Side-chain replacements in a minibinder against a Corynebacterium deaminase

A glutamate sat on a strand in the middle of the target site, an acidic residue on a surface otherwise rich in arginines and nonpolar side chains. The target was a CMP/dCMP-type deaminase domain-containing protein from Corynebacterium, and the binder was a helical protein of 67 residues. All structures and binding effects described here were computed, and nothing was measured.

Target sequence: MTMNPNFLHRAVELSRRGMEAGQGGPFGAVIARGDRIIAEAYNTVLATKDPTNHAEIVAIRSAARVLGTVDLTGCELYVNAQPCPMCAGAVYWARLERVYFANTAAESARIGFDDVRIDTELNRNPQDRGIPFEHVPDRRAREVFDDWLRMEGRVEY

Starting binder sequence: SEKNLPTKEEARILMKAQLDDLLGEGGENMTPELFEQVKVMARPIYRDYLTPEELEEFFAAYKREKQ

The two are predicted to dock like this:
Amino acid sequence: MTMNPNFLHRAVELSRRGMEAGQGGPFGAVIARGDRIIAEAYNTVLATKDPTNHAEIVAIRSAARVLGTVDLTGCELYVNAQPCPMCAGAVYWARLERVYFANTAAESARIGFDDVRIDTELNRNPQDRGIPFEHVPDRRAREVFDDWLRMEGRVEY
Amino acid sequence: SEKNLPTKEEARILMKAQLDDLLGEGGENMTPELFEQVKVMARPIYRDYLTPEELEEFFAAYKREKQ
């Protein structure tokens, strides 16, 4: 697949428009399948009061609705800035085939969006993080997973 | 292919999906304040594909459908 510079330019333009409209930070995203746009979005964190409404997340949710599936195989993501760890995880869950990004995580950090700090924390042992992650085994939780495996008609994703 | 951008009909489909995500498919999260915010969110994205009149027609029809 060849990178389509028009889609990257569109993501950049969306990042400006969303910022100028007070919707959130200066981040935009386009999801395309081949030469067709499937979703266009920008960060709406401030407008929606939802800390997870990054441009990539909004775009993934929109594309999934448009295509009627949680599986975005065949689609590529264009973003004006390198996805943070949250959005990178969402890219994998959505099965997007490729990400094209312009600005780096370091450039985002310079303007106050410190994705590098989050990445650093996630590389620590869970219990040693600034927000500690503690494992608390529970038989009932394991039983639900066993029931999932026996569930007729389950849809794996 | 020759066309990279959504047609007007495709733009309406994309816009509906985005509004449904924020307002709920049945409009269950709709308030006057949220609907205004959603319109403010949508215009800068879709103004390249739909005229101002077509955008306002879309929003009015969307609101009627969800009532």

That glutamate was the target's Glu40. The binder's first helix lay against target Ile38, Arg61, Arg65 and Val66, while its second helix and the following loop met target Arg10, Leu14, Arg17 and Tyr42. Both helices reached Glu40. Each trial altered the parent, meaning the best design up to that point.

Trial 1 changed Lys3 to Asp, Arg47 to Lys and Lys63 to Glu, and the predicted effect was negative. Binder positions 3 and 63 had no steady target contact before or after. Lys47, like the arginine, packed against target Arg17 despite their shared positive charge. The contacts did not explain the decline.

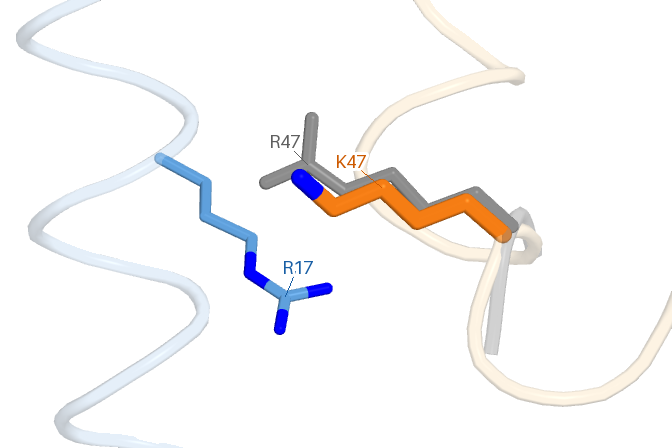
Arg47 to Lys beside target Arg17, with the old side chain in gray, the new one in orange and target residues in blue. Dashes in these pictures mark polar contacts in a single prediction; the text follows the consensus of the predictions, so the two can differ.

In trial 2, Glu25 to Gln left predicted binding about the same. This binder loop residue traded a salt bridge with target Arg65 for a hydrogen bond, and binder Asn4 gained a bond to the backbone of target Asp35. A charge at position 25 appeared dispensable, and the parent stayed.

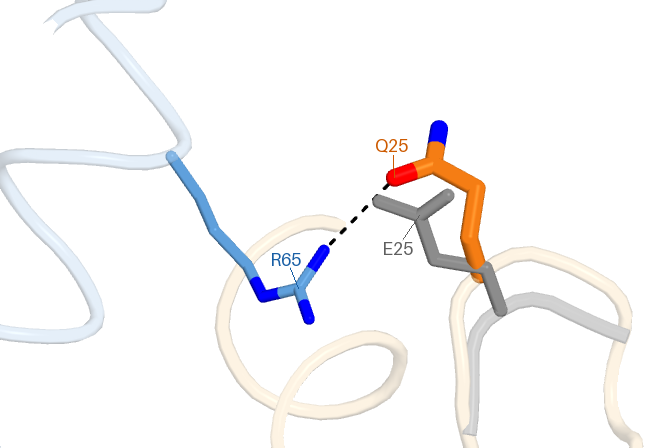
Glu25 to Gln beside target Arg65.

Trial 3 combined Asn4 to His, Leu5 to Ile and Glu10 to Asp, giving a variant expected to be a weaker binder. His4 rested on target Asp35, abandoning target Asn4 and Phe7, and Ile5 lost a faint contact with target Ile37. In the first helix, Asp10 lost the salt bridge to target Arg36, perhaps because aspartate is one carbon shorter. Any of these could have contributed.

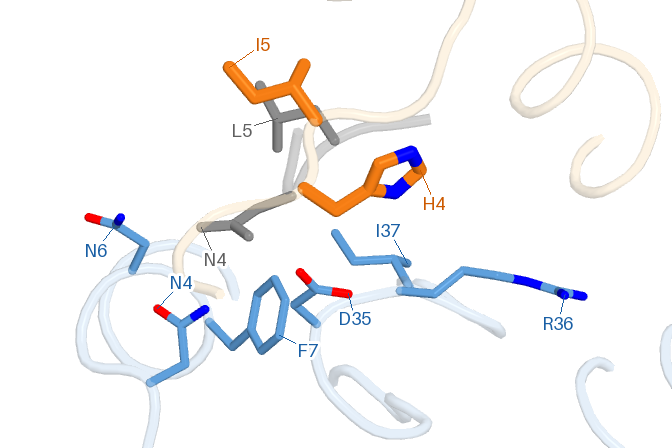
Asn4 to His and Leu5 to Ile near target Asn4, Phe7, Asp35 and Ile37.

With Leu14 to Gln in trial 4, the design was more likely to bind, by the model. Glutamine kept the first helix packed against target Ile38 and Val66 and added hydrogen bonds to the backbone of Ile37 and Ile38. An amide can pair with exposed backbone groups on a strand, which probably helped. Binder Asn4 also bonded to the backbone of target Asp35. This variant became the parent.

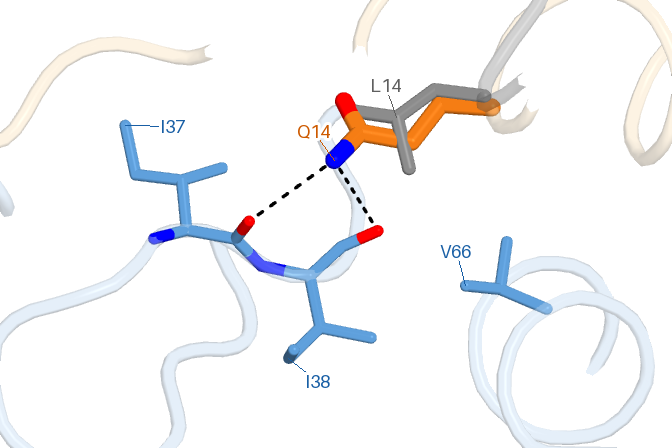
Leu14 to Gln beside target Ile37, Ile38 and Val66.

Trial 5 changed Leu5 to Ala and Tyr46 to Lys, with a strongly negative predicted effect. The variant could not be placed reliably on the target. In the parent, Leu5 had bonded through its backbone to target Arg36, and Tyr46 had only grazed target Glu40. Such light contacts explained little, though either side chain may have supported the binder's own fold.

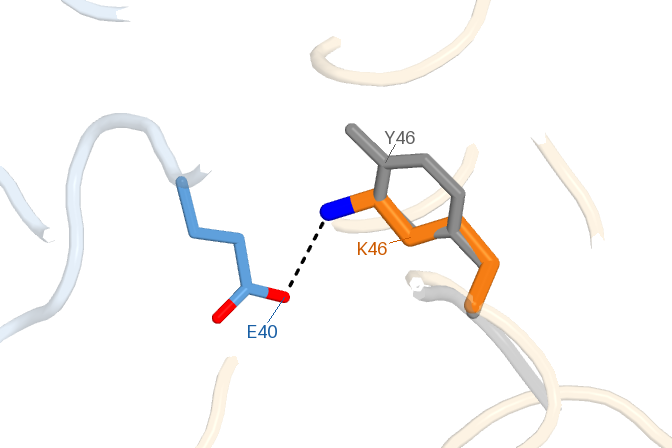
Tyr46 to Lys near target Glu40.

Asp20 to Asn, Asp21 to His and Ile45 to Thr, in trial 6, made binding far less likely, by the model. No dependable complex emerged. Asp20 had only brushed target Arg65, but Asp21 had formed salt bridges with Arg61 and Arg65, and Ile45 had packed on target Leu14, Glu40 and Tyr42. Losing charge on one helix and nonpolar bulk on the other plausibly weakened both sides of the interface.

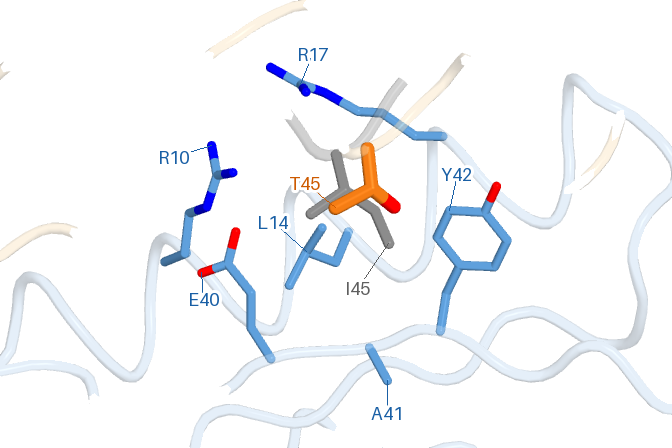
Ile45 to Thr among target Arg10, Leu14, Glu40 and Tyr42.

Trial 7 introduced Leu5 to Met, Pro6 to Tyr and Val40 to Phe, and a weaker binder was expected. Tyr6 reached beyond target Ile37 to Ala39 and Glu40, while Phe40 packed on target Ala21 and Gln23. However, hydrogen bonds disappeared between binder positions 3 and 5 and target Arg36, between Gln14 and target Ile37, and between Tyr49 and target Arg10. The added packing apparently did not compensate.

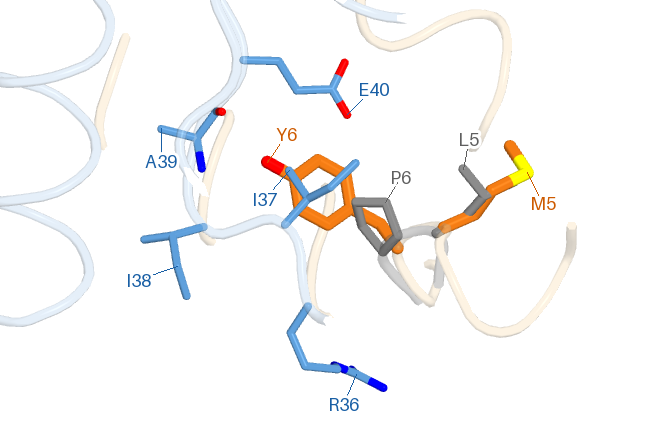
Pro6 to Tyr and Leu5 to Met along target Arg36 through Glu40.

For Asp21 to Trp alone, in trial 8, the predicted effect was sharply negative. Tryptophan still packed against target Arg61 and Arg65, but both salt bridges vanished, as did the bond between binder Asn4 and target Asn4. The arginine pair seemed to favor a small acid over a broad neutral ring.

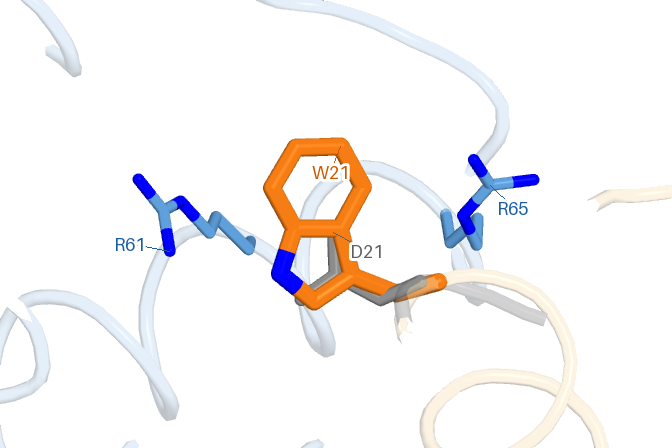
Asp21 to Trp facing target Arg61 and Arg65.

Trial 9 paired Ile45 to Val with Arg47 to Lys and was expected to yield a much weaker binder. Valine, one carbon smaller, kept the backbone bond to target Arg10 and the packing on Leu14 and Tyr42, but no longer reached Glu40. Lys47 stayed against target Arg17. A looser fit at position 45 was a plausible cause, although the lysine had also appeared in the unfavorable trial 1.

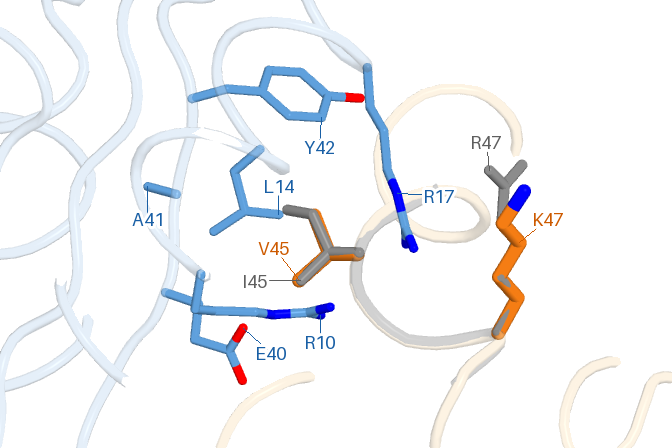
Ile45 to Val and Arg47 to Lys near target Leu14, Arg17, Glu40 and Tyr42.

After Gln14 to Arg, Ala17 to Phe and Tyr49 to Trp in trial 10, the design was much less likely to bind, by the model. Arg14 gained a salt bridge to target Glu40 but gave up the backbone bonds and the packing on Ile38 and Val66. Phe17 spread over target Arg65 and Val66, and Trp49 lost the hydrogen bond to target Arg10. Binder positions 3, 4 and 6 also shed contacts, suggesting that the combined bulk disturbed the fit.

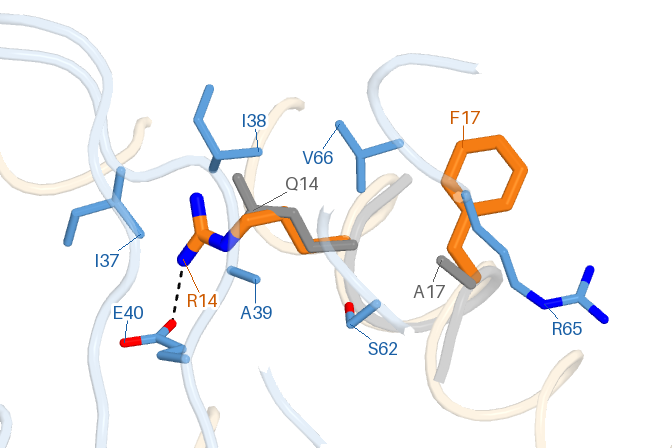
Gln14 to Arg and Ala17 to Phe near target Ile38, Glu40, Arg65 and Val66.

Trial 11 changed only Gln18 to Glu, and the predicted effect was large and negative. The binding arrangement became uncertain. Gln18, in the first helix, had hydrogen-bonded to the backbone of target Glu40. Glutamate is nearly the same shape but cannot donate a hydrogen bond, and it would bring negative charge near an acid, so either difference could have mattered.

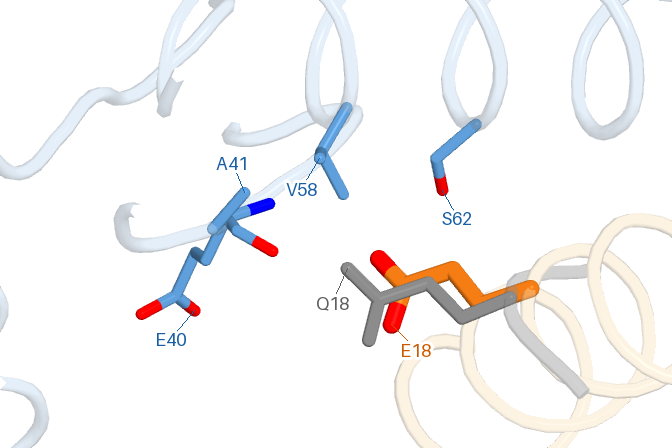
Gln18 to Glu, laid onto the parent's pose, near target Glu40, Val58 and Ser62.

The Ala17 to Ser variant of trial 12 was expected to bind more weakly. Serine kept the packing on target Arg65 and added hydrogen bonds to Ser62, while binder Lys3 lost its bond to target Arg36 and binder Arg47 left target Arg17. The new bonds may not have repaid the cost of taking a hydroxyl out of water, and serine also supports helices less well than alanine.

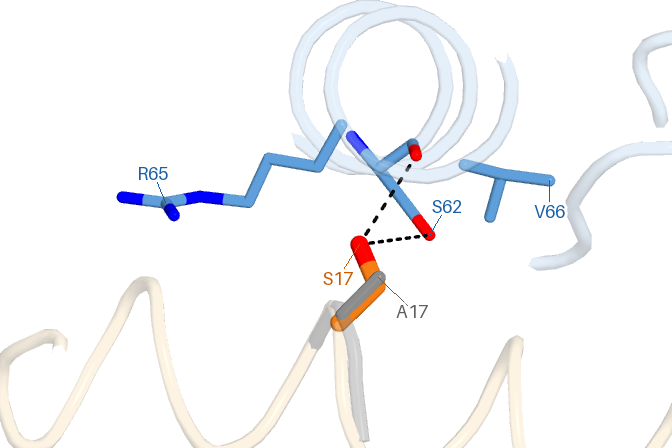
Ala17 to Ser beside target Ser62, Arg65 and Val66.

In trial 13, Pro6 to Leu, Gln18 to Leu and Gln37 to Leu together had a negative predicted effect. Leu6 stayed on target Ile37 and Leu37 packed on target Ala47, but Leu18 could not bond to the Glu40 backbone and only skimmed target Val58 and Ser62. That loss echoed trial 11, though binder positions 3 and 4 lost contacts too.

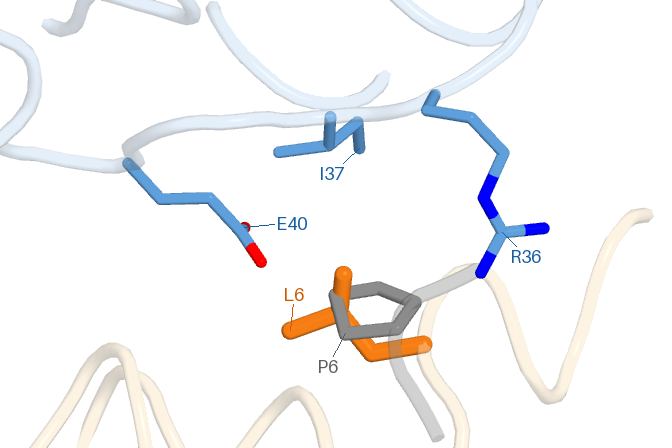
Pro6 to Leu near target Arg36, Ile37 and Glu40.

Trial 14 combined Gln14 to Leu, Leu19 to Met and Pro44 to Asn, and a stronger binder was expected. Leu14 kept its packing but surrendered the backbone bonds gained in trial 4, and Met19 made no steady target contact. In the second helix, Asn44 added a hydrogen bond to target Tyr42. Nearby, binder Leu34 gained contact with target Thr48 and Gln37 with target Gln23, while Asp21 lost its bridge to target Arg65. Removing proline may have let the helix settle better, but no replacement was tested alone. All three entered the new parent.

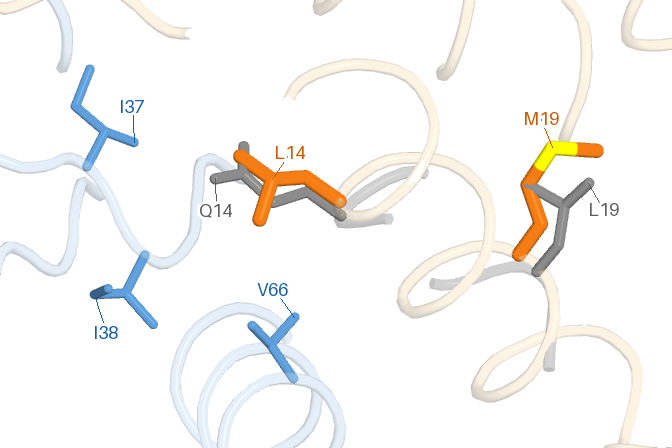
Gln14 to Leu and Leu19 to Met, shown with target Ile37, Ile38 and Val66.

Leu14 to Met and Lys63 to Glu, in trial 15, made the design more likely to bind, by the model. Met14 packed on target Ile38 and Ala39, leaving Val66, and binder Asp21 regained its salt bridge to target Arg65. Glu63, in the third helix, had no steady target contact. The flexible methionine may have fitted the strand better, or the added negative charge may have suited the arginine-rich site. Both were carried forward.

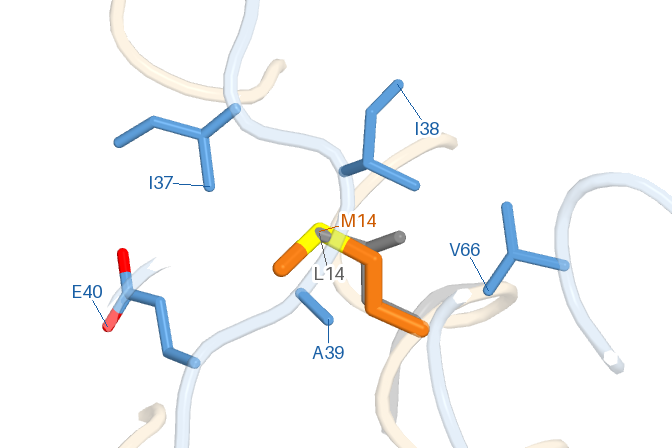
Leu14 to Met beside target Ile38, Ala39 and Val66.

Trial 16 changed Pro6 to Trp and Gln18 to Tyr, and the variant was expected to be a far weaker binder. Trp6 bonded to the backbone of target Ile37, but Tyr18 exchanged the Glu40 backbone bond for packing on target Ala41. Binder Met14 shifted from target Ile38 and Ala39 to Val66, suggesting that the large rings displaced the first helix.

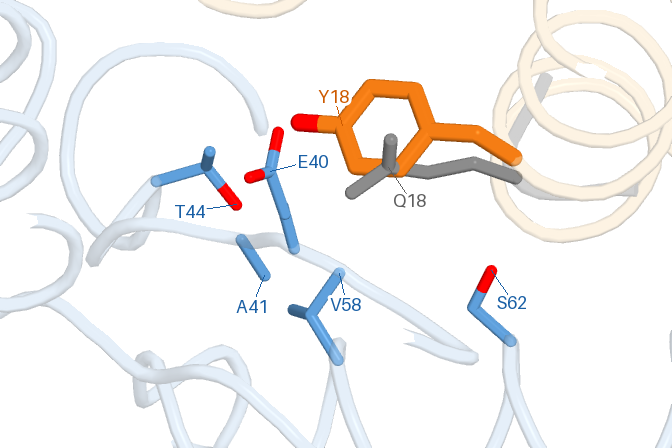
Gln18 to Tyr among target Glu40, Ala41, Val58 and Ser62.

With Leu34 to Trp in trial 17, the predicted effect was strongly negative. Both side chains packed on target Thr48 from the second helix, so the contacts offered no explanation. The ring may simply have been too large for the position.

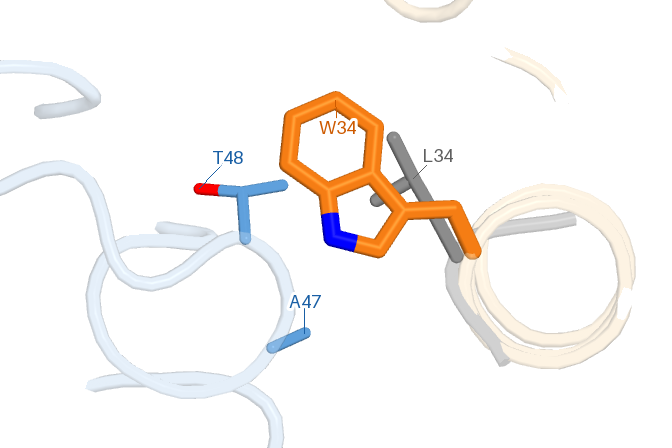
Leu34 to Trp beside target Ala47 and Thr48.

Trial 18 introduced Pro6 to Leu, Met14 to Leu and Leu22 to Gln, making binding less likely, by the model. Leu6 still touched target Ile37, Leu14 still touched target Ile38 and Ala39, and Gln22 gained a hydrogen bond to target Asn53. These contacts did not account for the result.

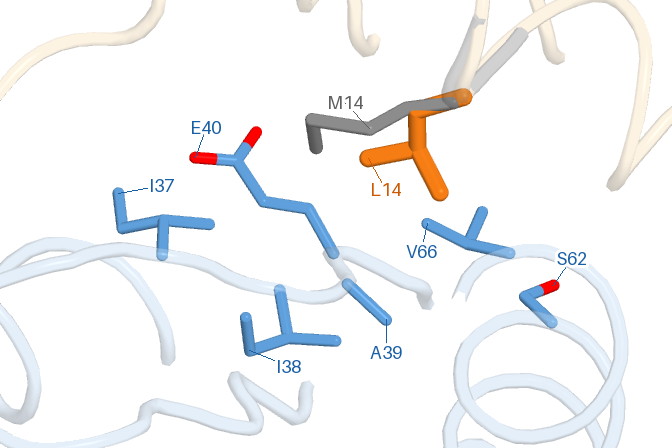
Met14 to Leu near target Ile38, Ala39 and Val66.

The best design was therefore that of trial 15, carrying Leu14 to Met, Leu19 to Met, Pro44 to Asn and Lys63 to Glu. It had a confidently modelled interface and was expected to be a much stronger binder than the start.

Final binder sequence: SEKNLPTKEEARIMMKAQMDDLLGEGGENMTPELFEQVKVMARNIYRDYLTPEELEEFFAAYEREKQ

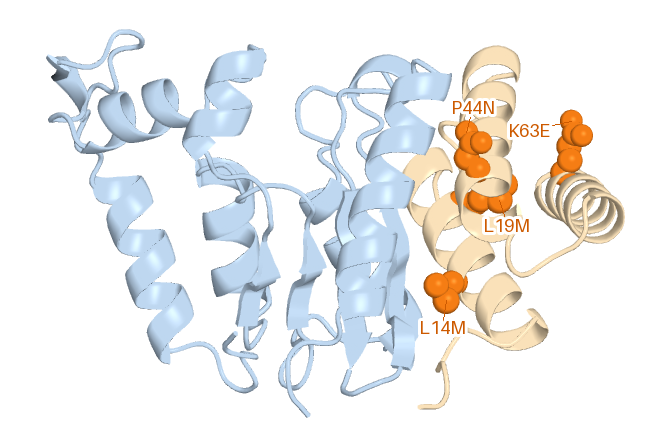
The final complex, with the target in pale blue, the binder in pale orange and side chains that differ from the start as orange spheres.

The predictions favored an amide at binder position 18, bonded to the target's Glu40 backbone, and a small acid at 21, between target Arg61 and Arg65. These had the clearest support, along with alanine over serine at 17 and leucine over tryptophan at 34. Position 14 accepted an uncharged, medium-sized side chain against target Ile38, with methionine in the best design. Combined replacements pointed less firmly to proline at 6, isoleucine at 45 and asparagine at 44 beside target Tyr42. Binder Glu10 and Asp48 paired with further target arginines and Tyr49 bonded to target Glu40, though none was tested alone. The predictions argued against neutralizing position 21, charging position 18 or adding large aromatic rings, since every variant that introduced such a ring fared worse, even when it gained contacts.